Student: The target is a PAAR domain-containing protein from Pseudomonas, and the binder is a nanobody, numbered sequentially along its chain.

Target sequence: MQQNYLLTISDLFLTRKGVRCGACSEVAILDDGVEVDRVVFSGKTTHFRRCYKGKPGLSAVITSGPGSIEMKPGLLGMTTDKVVGAYPV

Starting nanobody: EVQLVESGGGLVQTGDSLRLSCAASGSILGILNMAWFRQAPGKQRELVARVDPDGQAYYADFAKVRFTISRDTAKQTVYLQMSSLRPEDTAVYYCAVFTKSSLYWGQGTQVTVSS

The predicted pose of the binder on its target:
């Protein structure tokens, strides 16, 4: 069974001397606490969203780098929204 | 291999404070983020907070005001200071440690907040 997710990273940047700079954050995809995949976000953005496909019950956590990560089931299936900021996969 | 030992859980009343500790041992040189997760009955395990090797902390929205994560890098021990506890904070709290290639979990410590 496949589930579509919207995987969203927020505040992907480092601040140095008051200036926002690009950053790299590593994200673990978890299946019931077990890491099943690792995804890297690189760039500078306050908000970036991508699609992710996998089994039901997955979640995400940042293992390294700045920002916050959210992983939610997609309501519209395979639809990809355009976003500004982070480098695409 | 990394072993994790949580402590500090227990039964408390609404409005109380509690401090959780988690000590990492074994192959600790490769540890990146350390984190606390929680899991309430019938719910998925959710991030509470994480802290990077430089001590920078990041919080889930529900934790931003009431919880503080901190880390003693020399001991590779992570703490969670919880204040103004509410019944909805009742859960098993898990320590987690990330390396470049692996994720390690503690066995969990129960926190119960009574009305």
């Amino acid at each position: 069974m496949q589930q579509n997710y919207l995987l969203t990273i927020s505040d992907l940047f480092l601040t140095r001397k008051g200036v926002r700079c690009g950053a790299c954050s590593e994200v673990a995809i978890l299946d019931d606490g077990v890491e099943v995949d690792r995804v890297v976000f690189s760039g500078k953005t306050t908000h970036f969203r991508r699609c992710y496909k996998g089994k039901p019950g997955l979640s995400a956590v940042i293992t390294s780098g700045p920002g916050s990560i959210e992983m939610k089931p997609g309501l519209l299936g395979m639809t990809t929204d355009k976003v500004v900021g982070a480098y695409p996969v | 291999e990394v072993q994790l030992v949580e402590s500090g859980g227990g039964l408390v009343q609404t409005g109380d404070s509690l401090r959780l500790s988690c000590a990492a041992s074994g192959s600790i040189l490769g540890i990146l983020n350390m984190a606390w997760f929680r899991q309430a009955p019938g719910k998925q395990r959710e991030l509470v907070a994480r802290v990077d090797p430089d001590g920078q902390a990041y919080y889930a929205d529900f934790a931003k005001v009431r919880f503080t994560i901190s880390r003693d890098t020399a001991k590779q021990t992570v703490y969670l200071q919880m204040s103004s506890l509410r019944p909805e904070d009742t859960a098993v709290y898990y320590c987690a440690v990330f390396t470049k290639s692996s994720l390690y979990w503690g066995q969990g410590t129960q926190v119960t907040v009574s009305s």

How does this design sit?

Tutor: All the structures and binding effects here are computed predictions, not experimental results. The nanobody's CDR1, CDR2 and framework meet the target's V61 to G67 stretch, which runs from strand into loop. CDR3 reaches target L30, R38, V61 and T63. Each design is compared with the template, meaning the best one so far.

Student: Take the mutations N33->T/F98->Y. Binder N33 in CDR1 hydrogen-bonds to the backbone of target I62 and T63, and F98 in CDR3 rests on V61 and T63. Is the variant a weaker or stronger partner?

Tutor: Weaker, the prediction says. No reliable pose emerges, and either mutation could be responsible.

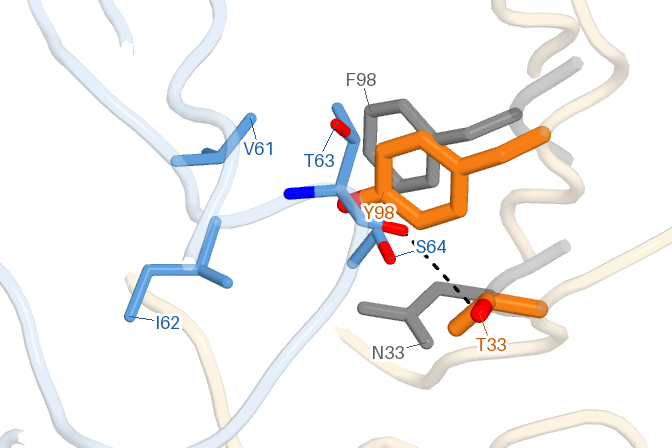
N33->T/F98->Y near target V61 to S64, with old side chains gray, new ones orange and target residues blue. In every panel, a dashed line is a polar contact in that particular model; only those that persist from model to model count as bonds in the text.

Student: In CDR3, S101 grazes target R38, and S102 grazes E35 and R38. Does S101->R/S102->R weaken or strengthen binding?

Tutor: It strengthens predicted binding and becomes the template. The pose shifts: R101 lies against target E35, pairing backbone to backbone, and R102 rests on V34. Binder F98 gains A28 and Y58 gains G65, while N33, F37 and W105 lose contacts and D61 nears the like-charged target D11. Long, positive side chains plausibly suit this acidic stretch, though neither mutation is isolated.

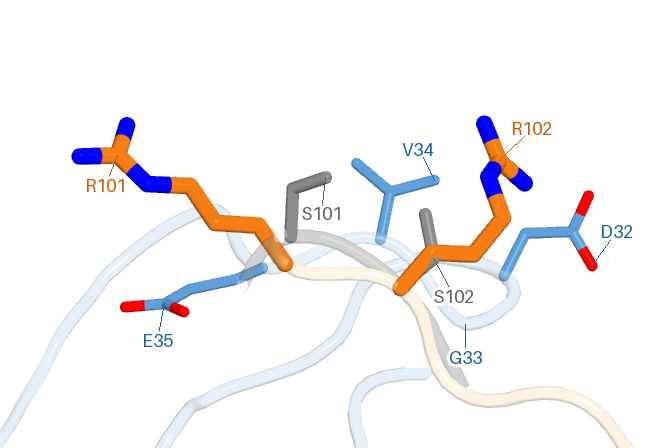
S101->R/S102->R beside target D32 to E35, with the old binder laid onto the new pose.

Student: Binder N33 bonds to target T63's backbone, and R102 touches V34. True or false: N33->H/R102->T strengthens binding.

Tutor: False; predicted binding gets far weaker, with no dependable pose. The ring at 33 or the shorter side chain at 102 could be at fault.

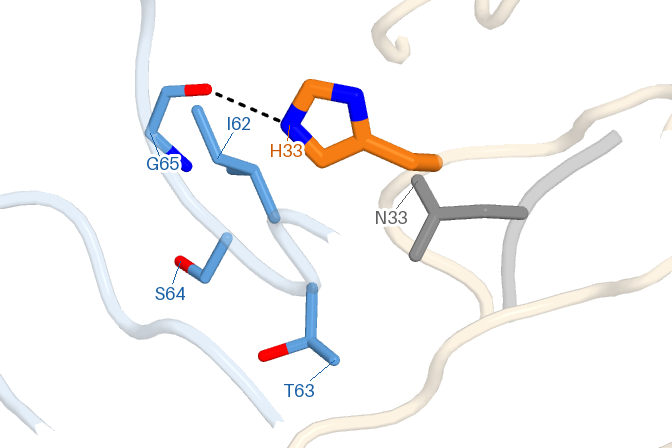
N33->H near target I62 to G65.

Student: R101 lies along target E35. Is R101->N a weaker or stronger partner?

Tutor: Much weaker, it appears, as the model finds no settled pose. Asparagine could make the same backbone bond, so arginine's length or charge probably matters.

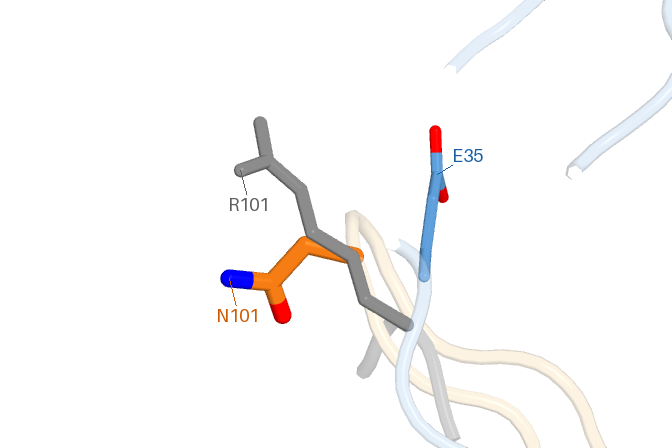
R101->N beside target E35.

Student: N33 has its bond to target T63, while K100 in CDR3 has no lasting contact. Does N33->F/K100->R weaken or strengthen binding?

Tutor: Strengthens, by prediction, and both mutations enter the template. F33 covers target V61 and T63, R100 stays unengaged, and binder R50 loses its bond to G67. An aromatic face may suit those methyl-bearing side chains, but R100 could contribute indirectly.

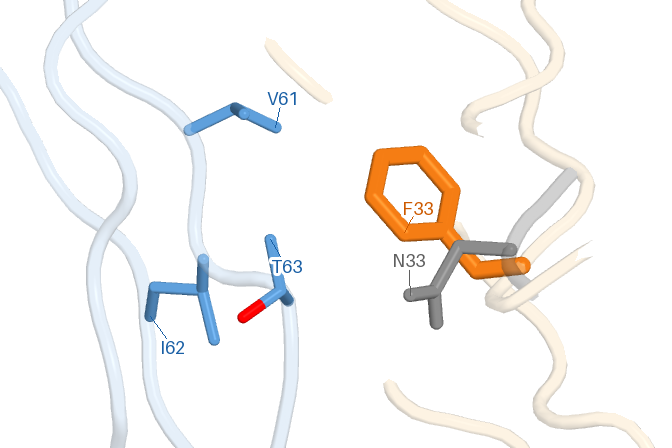
N33->F beside target V61, I62 and T63.

Student: F98 touches target A28, L30, V61 and T63, and R102 touches V34. True or false: F98->M/R102->Y strengthens binding.

Tutor: False; modelled binding falls steeply and the pose is uncertain. Methionine may cover that patch less well than a flat ring, or tyrosine may be a poor substitute for arginine.

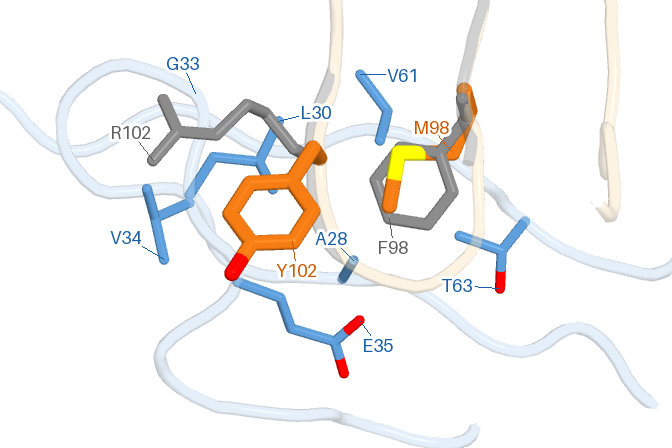
F98->M/R102->Y near target A28, L30, V34, V61 and T63.

Student: L103 in CDR3 rests on target L30 and pairs with G33's backbone. Is L103->F a weaker or stronger partner?

Tutor: Far weaker, the model suggests. F103 keeps those contacts and adds G33 and V61 packing, and binder R50 regains G67, but F98 loses V61. Perhaps the ring crowds its neighbour; the contacts alone don't explain so large a drop.

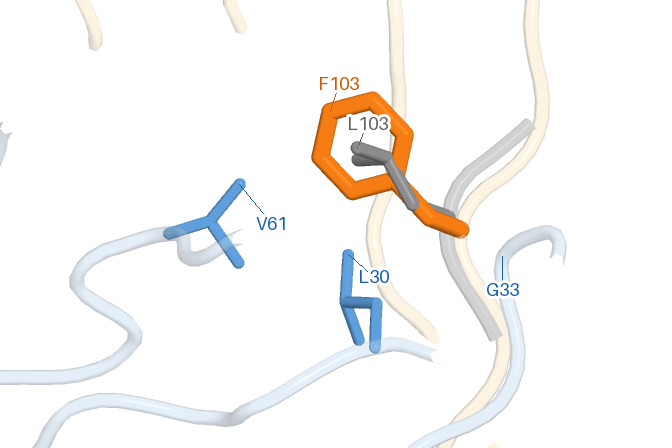
L103->F beside target L30, G33 and V61.

Student: From the same leucine, does L103->P weaken or strengthen binding?

Tutor: It weakens predicted binding greatly, leaving no trustworthy pose. Proline lacks an amide hydrogen and restricts the backbone, which probably spoils the pairing with target G33.

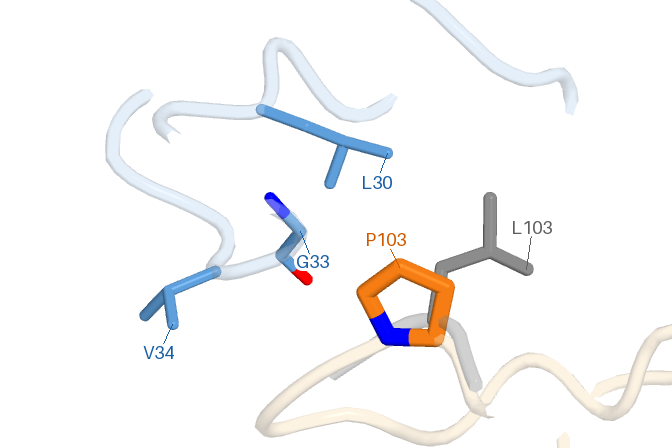
L103->P near target L30, G33 and V34, with the variant laid onto the earlier pose.

Student: D52 in CDR2 has no consistent contact. True or false: D52->E strengthens binding.

Tutor: True, predicted binding improves, and this is the new template. E52 lies against target S64 and hydrogen-bonds to G65's backbone. The extra methylene seems to bring the same charge within reach of the loop.

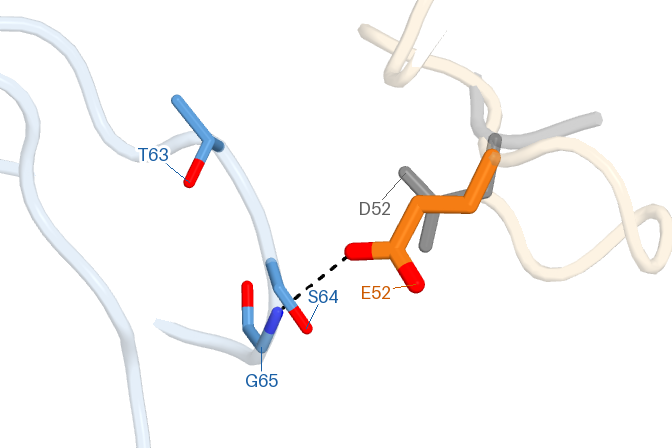
D52->E beside target T63, S64 and G65.

Student: L32 in CDR1 brushes target R38 and T63, and D54 in CDR2 holds nothing steadily. Is L32->T/D54->G a weaker or stronger partner?

Tutor: Apparently neither, in the model, so the template stays. T32 settles against target T63, G54 makes no contact, and binder E52 slips off S64. Gain and loss may cancel.

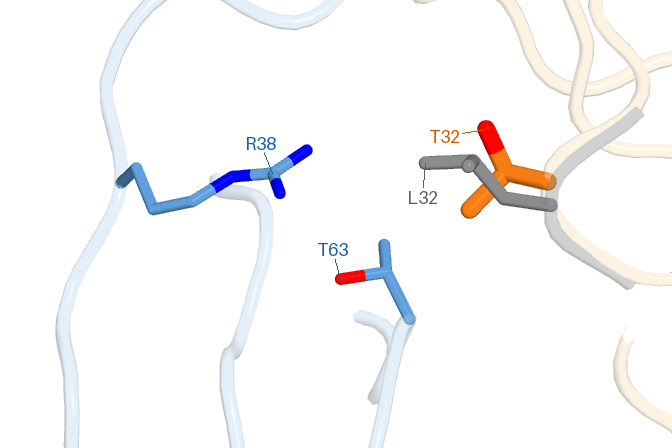
L32->T near target R38 and T63.

Student: R102 sits on target V34, and L103 meets L30 and G33. Does R102->A/L103->W weaken or strengthen binding?

Tutor: Weakens, by a wide predicted margin, with no clear pose. Alanine may offer V34 too little, or tryptophan may be too bulky beside L30.

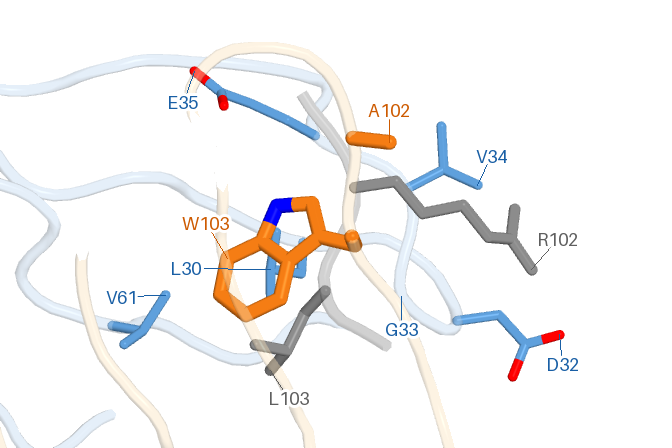
R102->A/L103->W near target L30, G33, V34 and V61.

Student: Back to L32 and its faint touch on target R38 and T63. True or false: L32->T alone strengthens binding.

Tutor: False; computed binding is essentially unchanged. T32 again meets T63 and E52 again loses S64, so that exchange doesn't depend on D54->G.

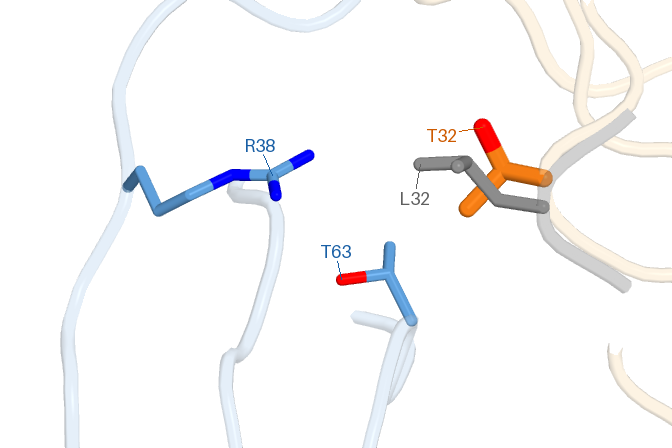
L32->T near target R38 and T63.

Student: A57 in CDR2 has no stable contact. Pairing it with that lightly touching L32, is L32->T/A57->I a weaker or stronger partner?

Tutor: Neither, it appears from the prediction. T32 reaches target T63 and I57 finds no partner. Binder E52 keeps S64 here, so the threonine contact itself seems worth little.

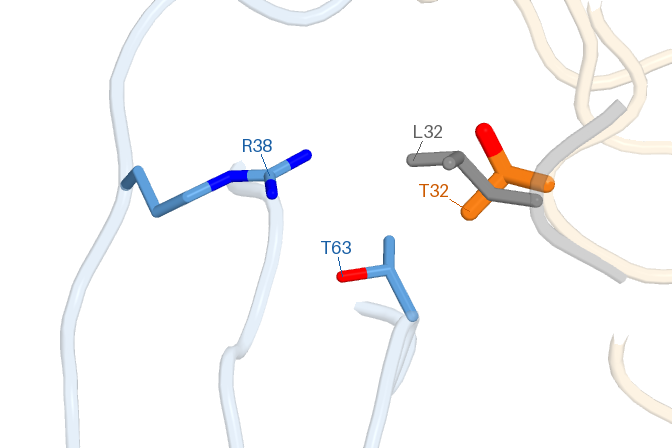
L32->T with target R38 and T63.

Student: R50 in CDR2 leans on target I62 and bonds to G65's backbone. Does R50->Q weaken or strengthen binding?

Tutor: It sharply weakens modelled binding, and no convincing pose remains. Glutamine is shorter and neutral, and probably cannot both cover I62 and reach the loop.

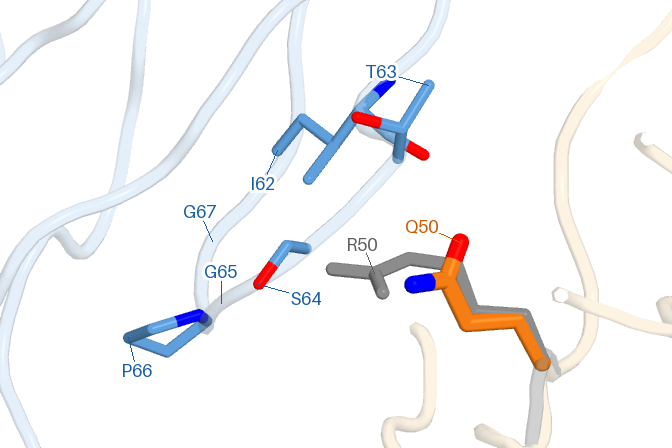
R50->Q near target I62 to G67, with the variant laid onto the earlier pose.

Student: F33 covers target V61 and T63, and Y58 in CDR2 lies on G65 and P66. True or false: F33->N/Y58->R strengthens binding.

Tutor: False; expected binding is far weaker and the pose unresolved. Both aromatic contacts go at once. Earlier templates dock with N33, which casts some suspicion on Y58->R without isolating it.

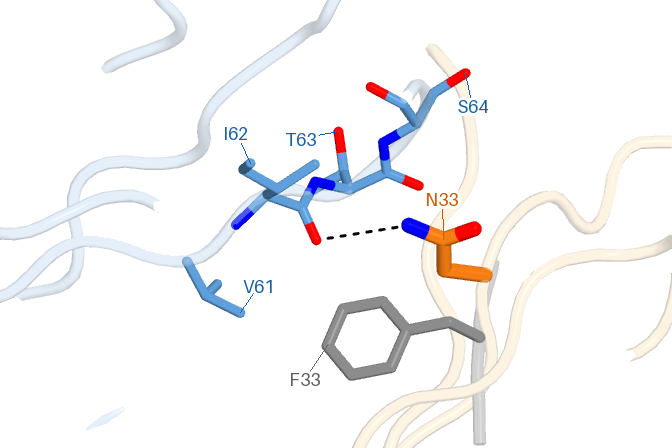
F33->N near target V61 to S64.

Student: L32 skims target R38 and T63, while F98 now touches A28, L30, E35, V61 and T63. Is L32->K/F98->Y a weaker or stronger partner?

Tutor: Apparently neither, as computed, so the template holds. K32 forms a salt bridge with target E26 but approaches the positive R38, which may offset it. Y98 keeps the ring's contacts and hydrogen-bonds to E35, so tyrosine looks tolerable in this setting.

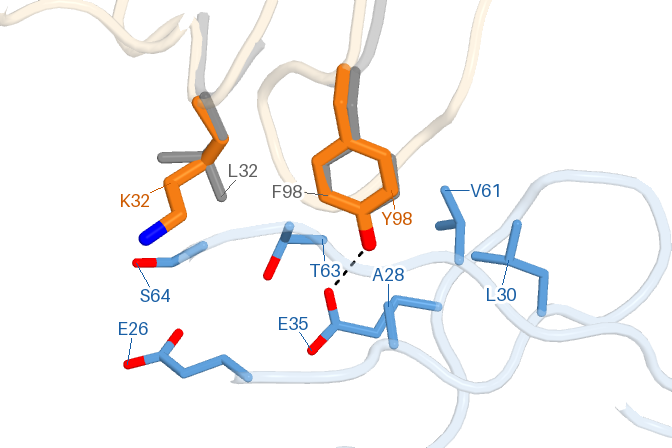
L32->K/F98->Y near target E26, A28, L30, E35, V61 and T63.

Student: R50 spans target I62 and G65, and R102 meets V34. Does R50->S/R102->L weaken or strengthen binding?

Tutor: Weakens it heavily, the model predicts, with no firm pose. Serine likely falls short as glutamine does, though leucine at 102 may add to the loss.

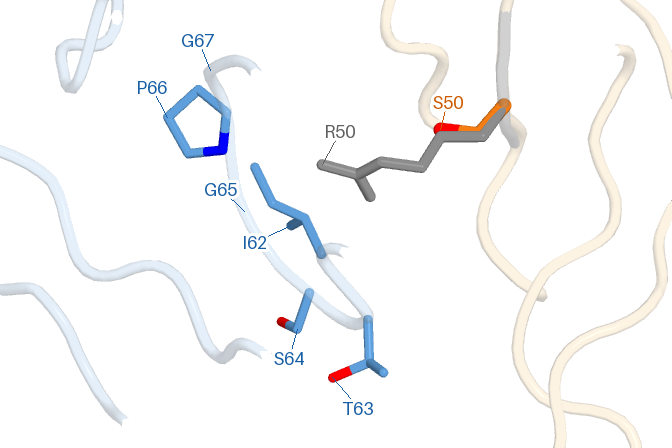
R50->S near target I62 to G67, with the variant laid onto the earlier pose.

Student: Neither I28 in CDR1 nor Q56 in CDR2 keeps in touch with the target. True or false: I28->T/Q56->T strengthens binding.

Tutor: False; predicted binding hardly moves. Neither threonine engages the target, which probably explains it, and neither is kept.

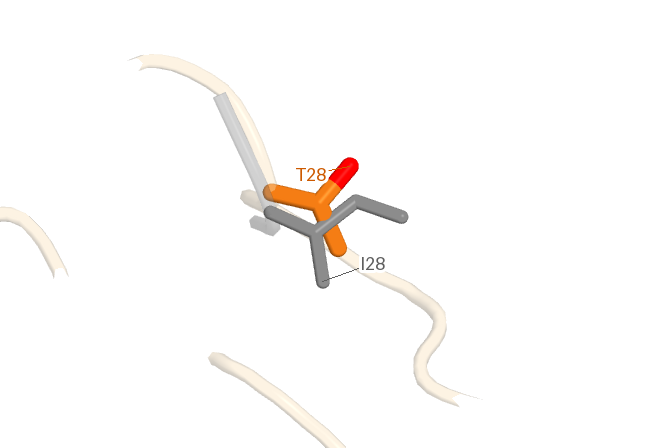
I28->T, with no target residue close enough to draw.

Student: L32 grazes target R38 and T63, and L103 holds L30 and G33. Is L32->M/L103->I a weaker or stronger partner?

Tutor: Far weaker, it appears, and the model cannot place it reliably. Position 32 accepts other mutations, so I suspect isoleucine, whose branch near the backbone may disturb the fit. This pair cannot prove that.

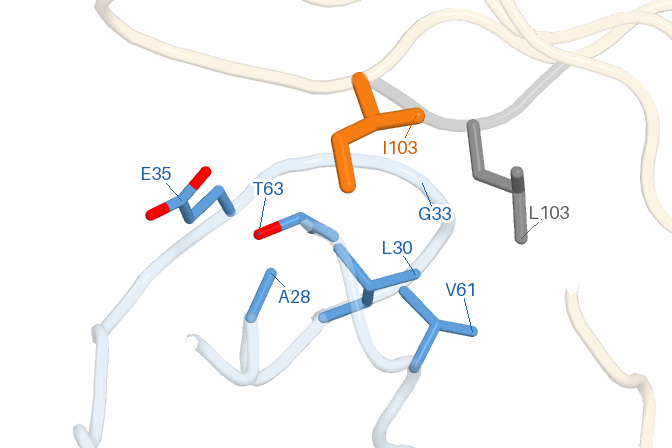
L103->I near target L30, G33 and V61.

Student: Which design is best overall?

Tutor: The one carrying N33->F/D52->E/K100->R/S101->R/S102->R. It has a confident modelled interface and is predicted to bind far better than the start.

Final nanobody: EVQLVESGGGLVQTGDSLRLSCAASGSILGILFMAWFRQAPGKQRELVARVEPDGQAYYADFAKVRFTISRDTAKQTVYLQMSSLRPEDTAVYYCAVFTRRRLYWGQGTQVTVSS

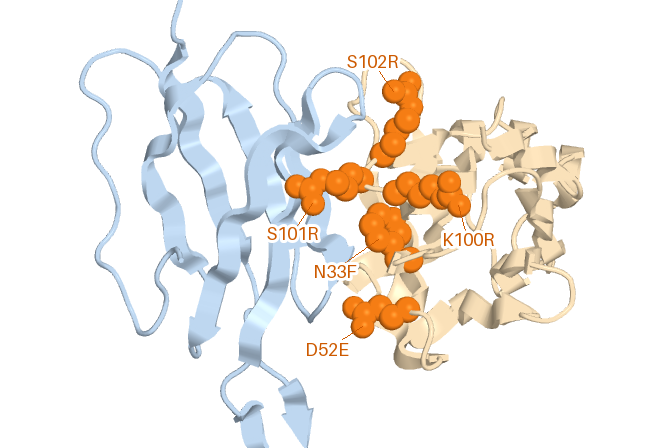
The final complex, with the target pale blue, the binder pale orange and side chains that differ from the start as orange spheres.

Student: What does this target want from a binder?

Tutor: The predictions favor nonpolar cover over target A28, L30, V61 and T63, with aromatic rings at binder 33 and 98 and leucine at 103. They favor CDR3 backbone pairing with target G33 and E35, with arginine at 101. Arginine at 102, on V34, also looks useful, although it never changes alone. Along target I62 to P66, they favor the reach of binder R50 and E52, with Y58 lying against the loop.

Binder positions 28, 32, 54, 56 and 57 offer little predicted gain with the residues tried. The mutations to avoid are shorter, neutral side chains at 50 or 101, and proline or a bulky ring at 103, even one that adds contacts.